# Fitting an antibody to a winged helix protein from Nocardia

A surface rich in glycine, proline and alanine gives an antibody few large side chains to grip. When acidic and basic residues lie among them, the binder must cover small nonpolar patches while accommodating charges and exposed backbone. This is the problem posed by a site on a winged helix DNA-binding protein from Nocardia.

The target sequence, which may be one domain of the protein: MHTNLTESQAAVLAVLEPGGILSIDQLARDAQLTTLRTRSAISALRSRGLVAAGAGTRSSRYQITPRGRGAAHTRARVAR

The starting antibody Fv: VH: QVQLVESGGGVVQPGGSLRLSCAASGFTLSDHYMHWVRQVPGKGLEWVAIISARTGIGYYADSVQGRFTISRDNSKKTLFLRMNSLRAEDTAVYYCAKSAPGWRYFDYWGQGTLVTVSS VL: DIQMTQSPSTLSASVGDRVTITCRASQGIYDAAAWYQQKPGKAPKLLIYKASSLQSGVPSRFSGSGSGTEFTLTITSLQPEDFATYYCQQAFQWTTFGQGTKVEIK

Folding the sequences together gives this model.
């Protein structure tokens, strides 16, 4: 908790950790969150530089940043 | 020591189905991102699919989306690729590969299994 | 899709030569690049990850450099066992590979 991701933020970051570029709807489905909570989590993760909006997409899609990978690895035994 | 062994390859007609298996040893399967990567004989490498270590959700290259399914059985330490609606362009050697969590750099590979799609 | 374009496609070299292979990404990928070696009938082997980090067990004559869109694999003194095909990889947005560079004996 001291790097201070909420449960929703951690769930969204975990879904993005494989390195994909995903829409809010896909993130909500995969993280098992409402779209409202997913948008809130994405906003928070973006403000911390852990997630970025993808370029050139038909709808807003999001991907993990290098800093976000570091944050995800710090919380998991599967870090590297 | 990490070891990956693919099986289930063979000859199948267009439109057919096949399931590939990858037996994993030397690590805990559910702790690692697992991938399928294919290579047409004499050609380059193409990533096919990943299964997330944390969520178990599969993601796919556009070329196979909707036709292929990646899955795993953690108790049997086995990764699977179910291939439906096979096409001639799916003919390739299929590799099972492991990456470190959070990265898609493939540090361990199996020796591959050949899938031939021909009439 | 992020495309990775390797050059050259084929390279002839002698033992002891300094060999350089380049890879260009169609958009910026930070340092999310890797290099693999593949010999006929074998699976690829990871050489370099995160653009410049040497994989454990890989000889120090292999090195990687670059960031953003341009990446380079260098072999400082080519050995007989280094004749192989080399692939670059982007691991930034899903993953894609370059088309390969075959290093042949002159």
């Amino acid at each position: 908790m001291h790097t201070n991701l909420t449960e929703s933020q951690a769930a969204v970051l975990a879904v993005l950790e494989p390195g994909g570029i995903l829409s809010i709807d896909q993130l909500a489905r995969d993280a098992q969150l409402t779209t409202l909570r997913t948008r809130s989590a994405i906003s928070a993760l973006r403000s911390r530089g852990l997630v970025a909006a993808g370029a050139g997409t038909r709808s807003s899609r999001y991907q993990i940043t290098p800093r976000g990978r570091g944050a995800a690895h710090t919380r998991a035994r599967v870090a590297r | 020591q990490v070891q990956l062994v693919e099986s289930g390859g063979g000859v199948v007609q267009p439109g057919g189905s096949l399931r590939l298996s990858c037996a994993a040893s030397g690590f805990t399967l559910s702790d690692h991102y697992m991938h399928w990567v294919r290579q047409v004989p004499g050609k380059g490498l193409e990533w096919v699919a990943i299964i997330s270590a944390r969520t178990g959700i599969g993601y796919y290259a556009d070329s196979v989306q909707g036709r292929f399914t990646i899955s795993r059985d953690n108790s049997k330490k086995t990764l699977f690729l179910r291939m439906n609606s096979l096409r001639a362009e799916d003919t390739a050697v299929y590799y099972c590969a492991k990456s470190a969590p959070g990265w898609r750099y493939f540090d361990y590979w199996g020796q591959g299994t050949l899938v031939t799609v021909s009439s | 899709d992020i495309q990775m374009t390797q050059s050259p496609s084929t390279l002839s070299a002698s033992v002891g030569d300094r060999v350089t292979i380049t890879c260009r990404a169609s958009q910026g990928i930070y340092d999310a690049a890797a290099w693999y070696q593949q010999k006929p009938g074998k699976a690829p082997k990871l050489l370099i990850y995160k653009a410049s980090s040497l994989q454990s067990g890989v000889p120090s004559r292999f090195s990687g450099s670059g960031s953003g869109t341009e990446f380079t694999l260098t072999i400082t003194s080519l050995q007989p066992e280094d004749f192989a095909t080399y692939y670059c990889q982007q691991a930034f947005q899903w993953t894609t590979f370059g088309q390969g560079t075959k290093v042949e004996i002159k």

All structures here are computed, so every effect on binding is a prediction rather than a measurement. HC and LC mark the antibody's heavy and light chains, and residues with neither prefix belong to the target. Numbering is sequential along each chain and follows no antibody scheme.

The site comprises a loop from P18 to L22, strand residues Q63 and I64, and helical residues including E17, D30, P66 and R69. Each variant is made from the best design so far, the incumbent, and compared with it.

## LC W94L

LC W94, in CDR-L3, rests against G20 and L22 and shares a backbone hydrogen bond with G19. Replacing it with leucine is predicted to impair binding, so the starting design remains the incumbent. The variant has no reliable modelled pose, but in these surroundings the broad indole may help seat the target loop.

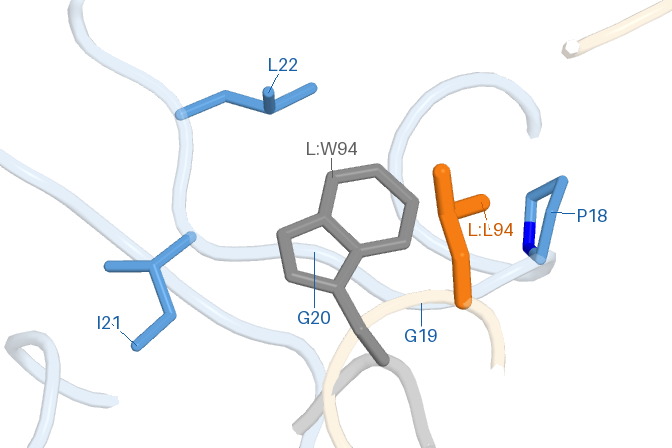
LC W94L beside target residues P18 to L22, with the old side chain gray, the new one orange and the target blue. Here and below, any dashes link polar atoms that lie close in one sampled model; the text goes by what most predictions agree on, which may be fewer bonds.

## HC Y59L and HC P101I

HC Y59, in CDR-H2, contacts L22 and hydrogen-bonds to D30, while HC P101, in CDR-H3, grazes H73. With both replaced, predicted affinity falls sharply, and the pair is discarded. No dependable pose emerges. Leucine lacks tyrosine's hydroxyl, and removing proline may loosen CDR-H3, so either edit could be responsible.

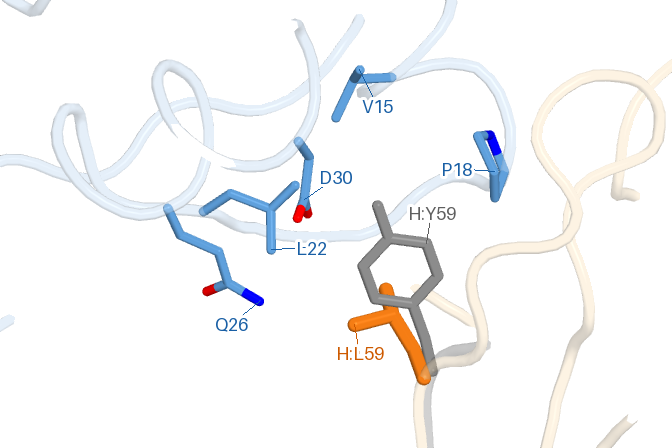
HC Y59L, overlaid on the incumbent's pose, near target residues P18, L22 and D30.

## HC A53Y and LC A32Y

Two alanines without steady target contacts, in CDR-H2 and CDR-L1, become tyrosines. The pair is predicted to improve binding, and this variant becomes the incumbent. LC Y32 lies against P66 and R69, whereas HC Y53 only brushes A76. An aromatic face suits both proline and arginine, making the LC edit the likelier contributor, although neither is tested alone.

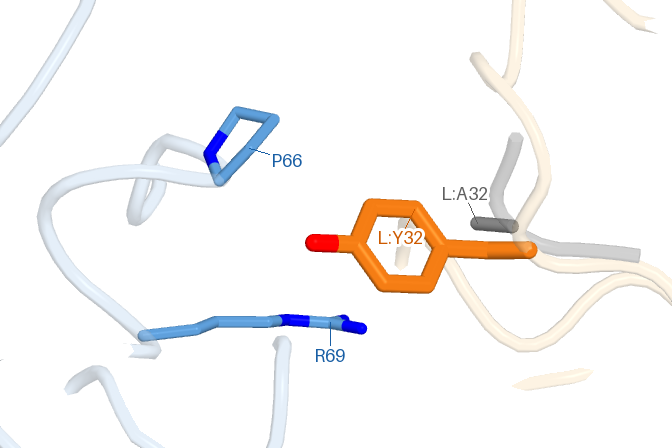
LC A32Y with target residues P66 and R69.

## HC R54L and HC R104I

In the incumbent, HC R54 of CDR-H2 touches A14, forms a salt bridge with E17 and hydrogen-bonds to the A72 backbone. HC R104 of CDR-H3 rests on P18 and bonds to the backbone of E17 and P18, close to the similarly charged R69. Predicted affinity is about unchanged by the two edits, and neither is kept.

HC L54 meets A14 and E17, and HC I104 meets P18. Elsewhere, LC W94 gains contact with P18 and HC Y59 loses L22. A cost at one edited position may offset a benefit at the other.

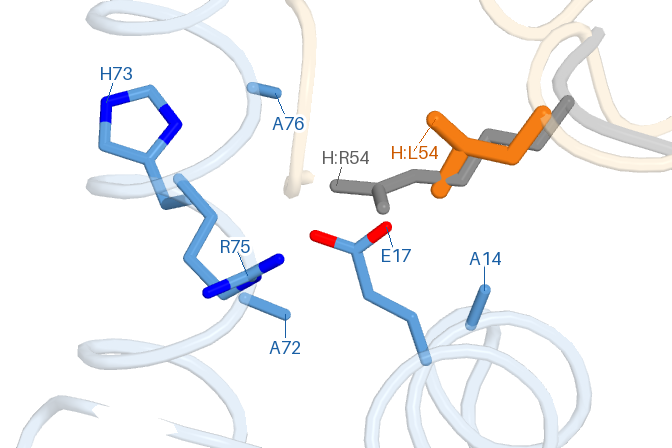
HC R54L among target residues including A14, E17, A72 and A76.

## HC R104L

This edit replaces only HC R104, the arginine bonded to the backbone of E17 and P18. Predicted affinity rises, and the leucine is carried forward.

HC L104 keeps the P18 contact without those hydrogen bonds. LC W94 also reaches P18, though its backbone bond to G19 disappears, as does the bond from LC Q93 to Q63. Nonpolar packing on the proline, with relief from repulsion by R69, probably outweighs the lost bonds.

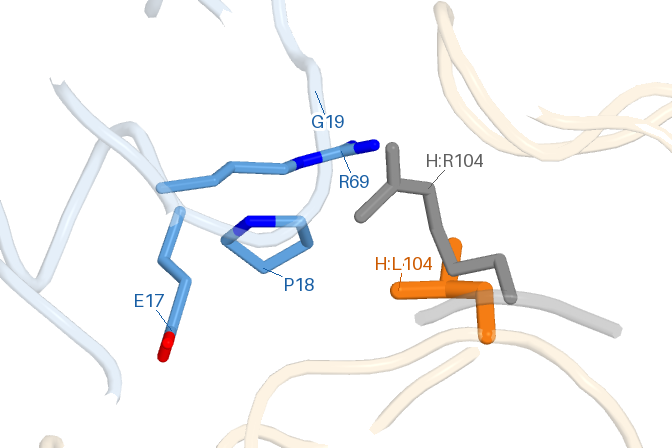
HC R104L with target residues E17, P18, G19 and R69.

## HC I50V and LC Y30R

Both original residues lie against prolines, HC I50 of CDR-H2 on P18 and LC Y30 of CDR-L1 on P66. Together the edits are predicted to impair binding severely, and the incumbent stands.

The shorter HC V50 scarcely reaches P18. LC R30 still meets P66, but LC F92 loses its backbone hydrogen bond to R69. Looser packing and added positive charge on the R69 side of the site are both plausible causes.

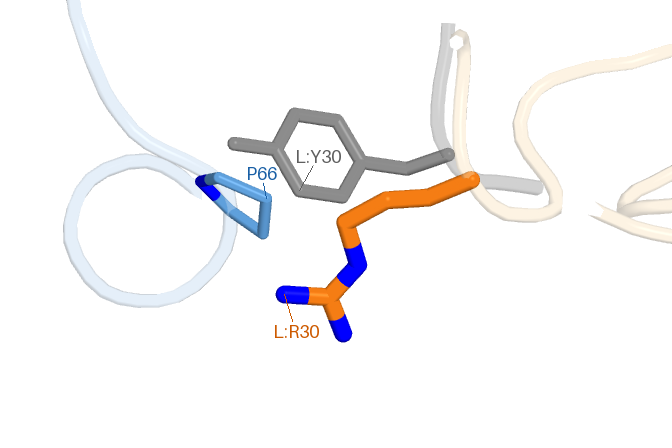
LC Y30R beside target residue P66.

## HC D31E

HC D31, in CDR-H1, makes glancing contact with R80. Lengthening it to glutamate leaves predicted affinity essentially level, and the edit is not adopted. HC E31 finds no steady partner, as might be expected at the rim of an interface.

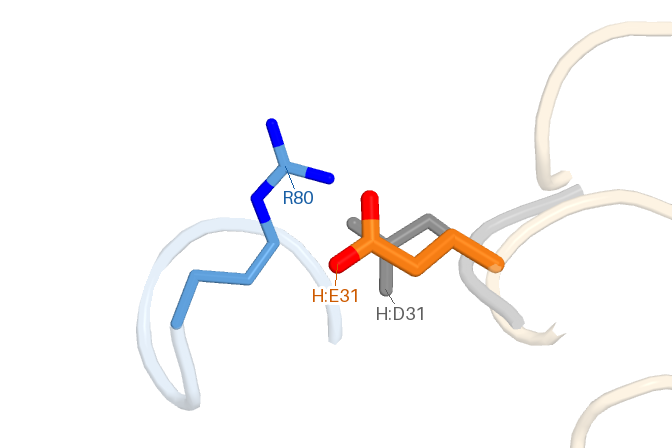
HC D31E and target residue R80.

## LC Q93I

LC Q93, in CDR-L3, lies against I21. Isoleucine here is predicted to make little difference to binding, so glutamine stays. The new side chain also meets I21, suggesting that either residue supplies adequate packing.

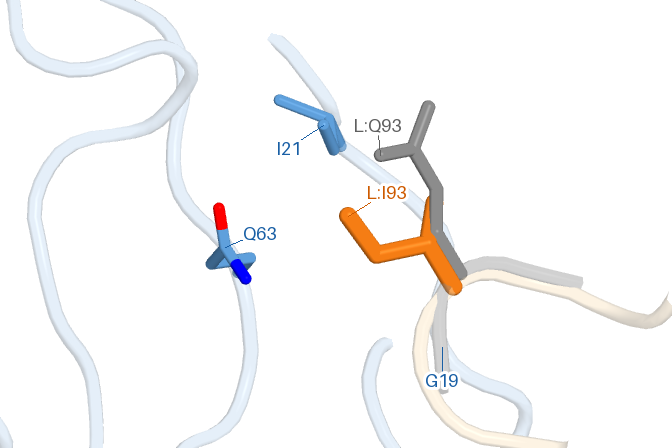
LC Q93I with target residues G19, I21 and Q63.

## HC Y33L

HC Y33, in CDR-H1, covers E17 and P18 and hydrogen-bonds to E17. With leucine in its place, predicted affinity falls, and tyrosine is retained. HC L33 only skims both residues, although LC W94 gains contact with G19. The tyrosine probably does two jobs, packing with its ring and bonding with its hydroxyl.

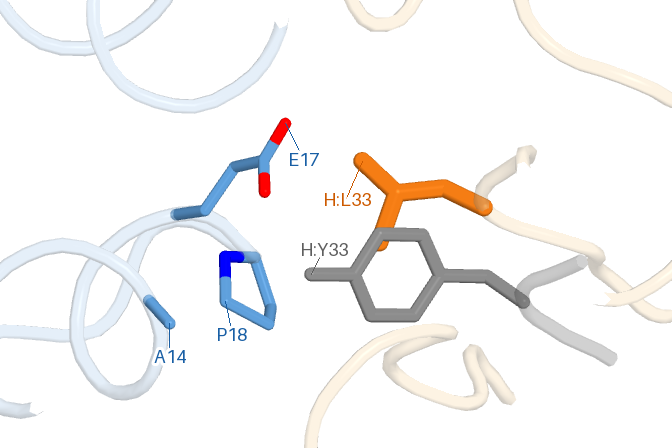
HC Y33L with target residues A14, E17 and P18.

## LC W94L in the current incumbent

LC W94 now sits against P18 and G20, without its original contacts to G19 and L22. Exchanging it for leucine is predicted to improve binding, and the variant becomes the incumbent.

LC L94 preserves both packing contacts and adds a backbone-to-backbone hydrogen bond with P18, perhaps because a smaller side chain lets the main chains approach. The same edit is predicted to impair binding in the starting design, so its value depends on the edits accepted in between.

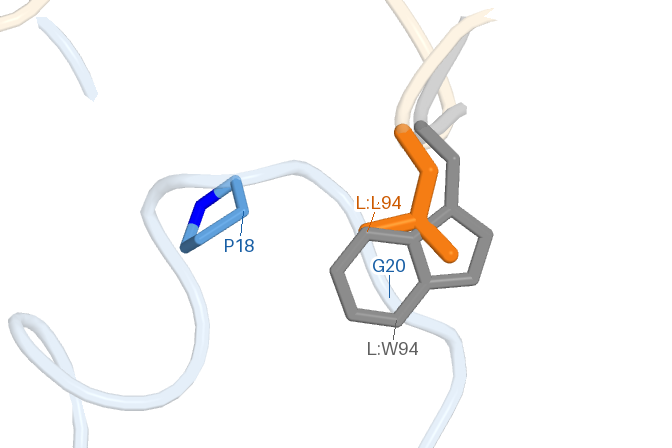
LC W94L with target residues P18 and G20.

## HC R54I and HC P101L

HC R54 contacts A14 and A76 while holding its salt bridge to E17 and its bond to the A72 backbone. HC P101 lightly touches H73 and R77. Predicted affinity falls when both are changed, and the variant is set aside.

HC I54 retains only A14, and HC L101 grazes R77. Losing arginine's polar interactions is a likely cost, though the proline edit may contribute.

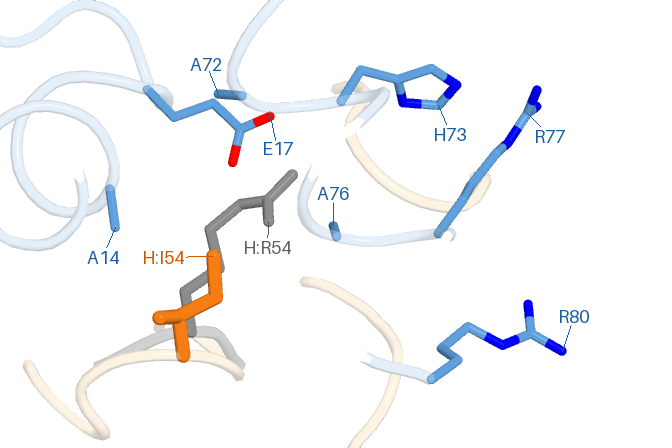
HC R54I among target residues including A14, E17, A72 and A76.

## HC L104D

Aspartate replaces the leucine that rests on P18. Predicted affinity falls steeply, so leucine stays. The modelled pose is too uncertain to supply contacts. An acid might seem a good partner for nearby R69, but stripping water from a carboxylate beside proline is probably costly. The position appears to favor nonpolar packing over either charge.

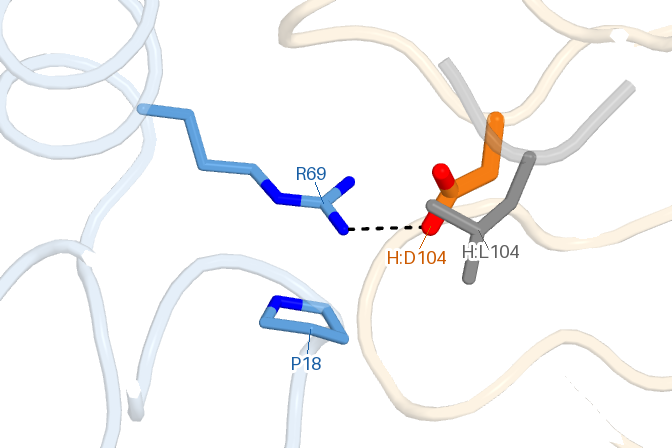
HC L104D with target residues P18 and R69.

## HC W103G and LC Q93R

HC W103, in CDR-H3, now only brushes H73, and LC Q93 contacts I21. This pair of edits is predicted to impair binding and is not kept.

HC G103 has no steady contact. LC R93 touches I21 and Q63 and hydrogen-bonds to Q63 and the I64 backbone, but it brings positive charge near R69, and LC F92 loses contact with Q63. Repulsion, or a more flexible CDR-H3, may outweigh the new bonds.

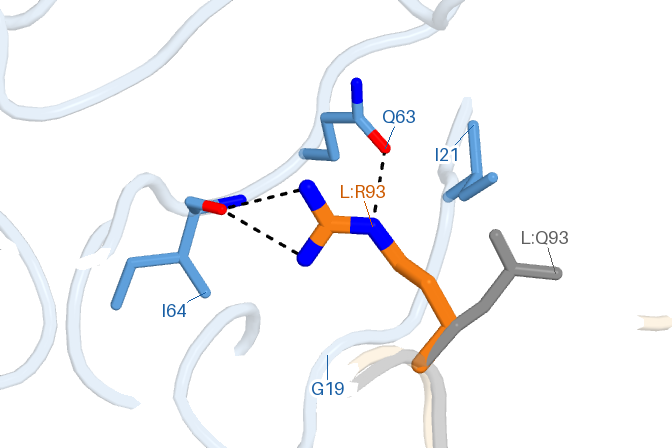
LC Q93R with target residues G19, I21, Q63 and I64.

## LC A91D and LC L94I

In CDR-L3, the backbone of LC A91 hydrogen-bonds to R69, while LC L94 bonds to the P18 backbone and fits against P18 and G20. The edits bring a large fall in predicted affinity, and both are dropped. With no trustworthy pose, the cause is uncertain. Aspartate may bury a charge, or isoleucine's branch near the main chain may disturb the fit.

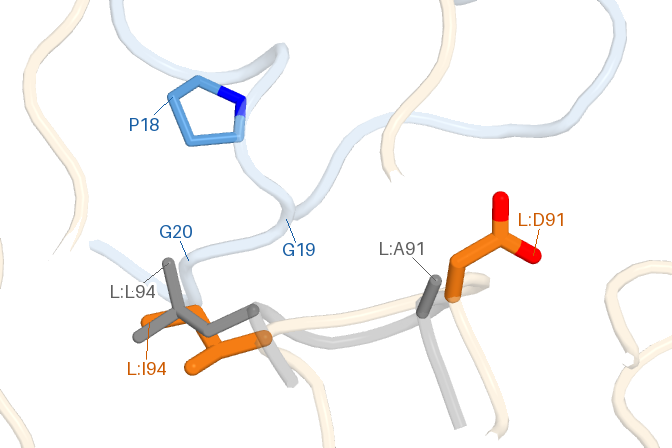
LC L94I and LC A91D with target residues P18, G19 and G20.

## HC Y53F and LC Y32N

HC Y53 makes marginal contact with E17, whereas LC Y32 covers P66 and R69. Changing both is predicted to impair binding greatly, so the tyrosines remain.

HC F53 has no steady contact, and LC N32 hardly reaches R69. LC F92 picks up P66, while HC R54 loses its bond to A72. Loss of the LC ring is the simplest explanation, but the paired edits prevent a firm assignment.

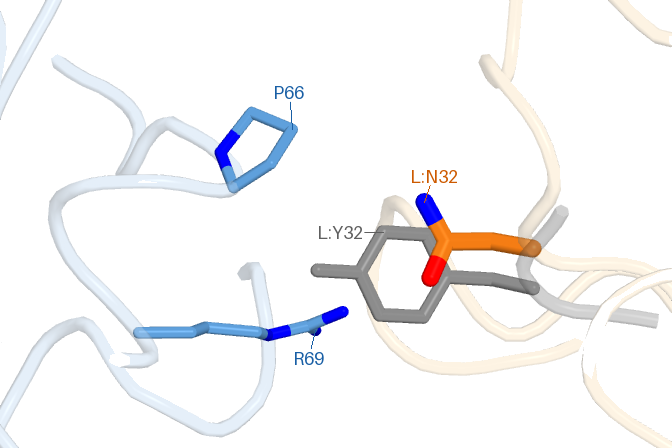
LC Y32N with target residues P66 and R69.

## LC L94G

Glycine removes the side chain that LC L94 places against P18 and G20. Predicted affinity falls a long way, and leucine is retained. No pose is well defined. Glycine could still form a backbone hydrogen bond, so the position probably also needs a side chain for packing or to restrain the loop.

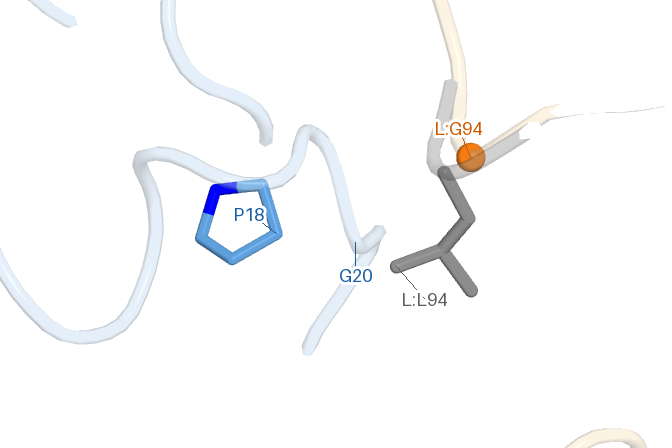
LC L94G, overlaid on the incumbent's pose, with target residues P18 and G20.

## HC D31E in the current incumbent

HC D31 now has no steady target contact. Glutamate is predicted to leave binding about the same, and the incumbent is unchanged. HC E31 likewise finds no partner, so the length of this acid seems unimportant.

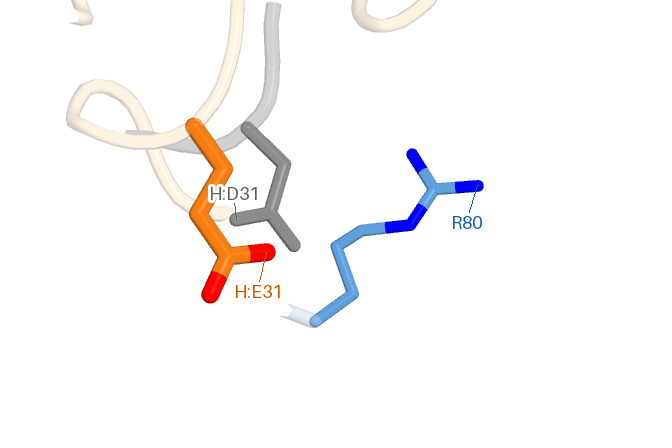
HC D31E shown with target residue R80.

## The resulting design

The best design carries HC A53Y, HC R104L, LC A32Y and LC W94L. Its predicted binding is far better than that of the start, and its interface is modelled with moderate confidence.

Its sequence: VH: QVQLVESGGGVVQPGGSLRLSCAASGFTLSDHYMHWVRQVPGKGLEWVAIISYRTGIGYYADSVQGRFTISRDNSKKTLFLRMNSLRAEDTAVYYCAKSAPGWLYFDYWGQGTLVTVSS VL: DIQMTQSPSTLSASVGDRVTITCRASQGIYDYAAWYQQKPGKAPKLLIYKASSLQSGVPSRFSGSGSGTEFTLTITSLQPEDFATYYCQQAFQLTTFGQGTKVEIK

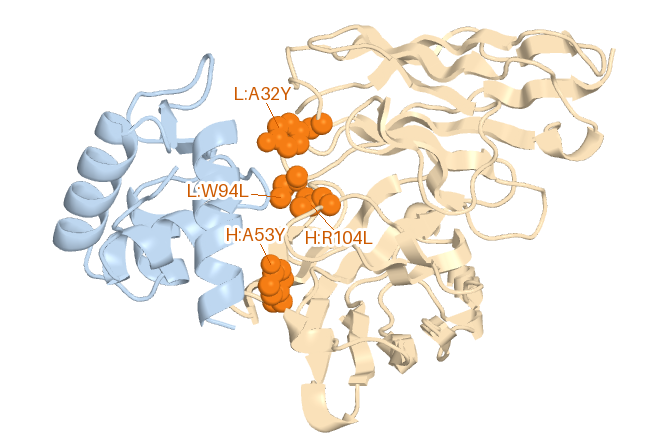
The whole final complex, with the target pale blue, the binder pale orange and side chains that differ from the start as orange spheres.

## What this target wants from a binder

The predictions favor a nonpolar enclosure around P18, built from HC Y33, HC I50, HC L104 and LC L94. Leucine is the best supported choice at HC 104. At LC 94 it is favored over tryptophan only in the later background, and glycine is strongly disfavored.

Around this center, the target's acids take polar partners: HC Y33 and HC R54 for E17, and HC Y59 for D30. The rings of LC Y30 and LC Y32 cover P66, while R69 meets LC Y32 and the backbone of LC A91 and LC F92. Support for HC I50, HC R54, HC Y59 and the two LC tyrosines comes from paired edits and is less certain.

The predictions argue against charge at HC 104, added positive charge near R69, and trimming the tyrosines that cover either proline. Glutamate at HC 31 and isoleucine at LC 93 are tolerated without predicted gain. Overall, they favor close packing on the prolines, with hydrogen bonds placed where they bring no conflict of charge.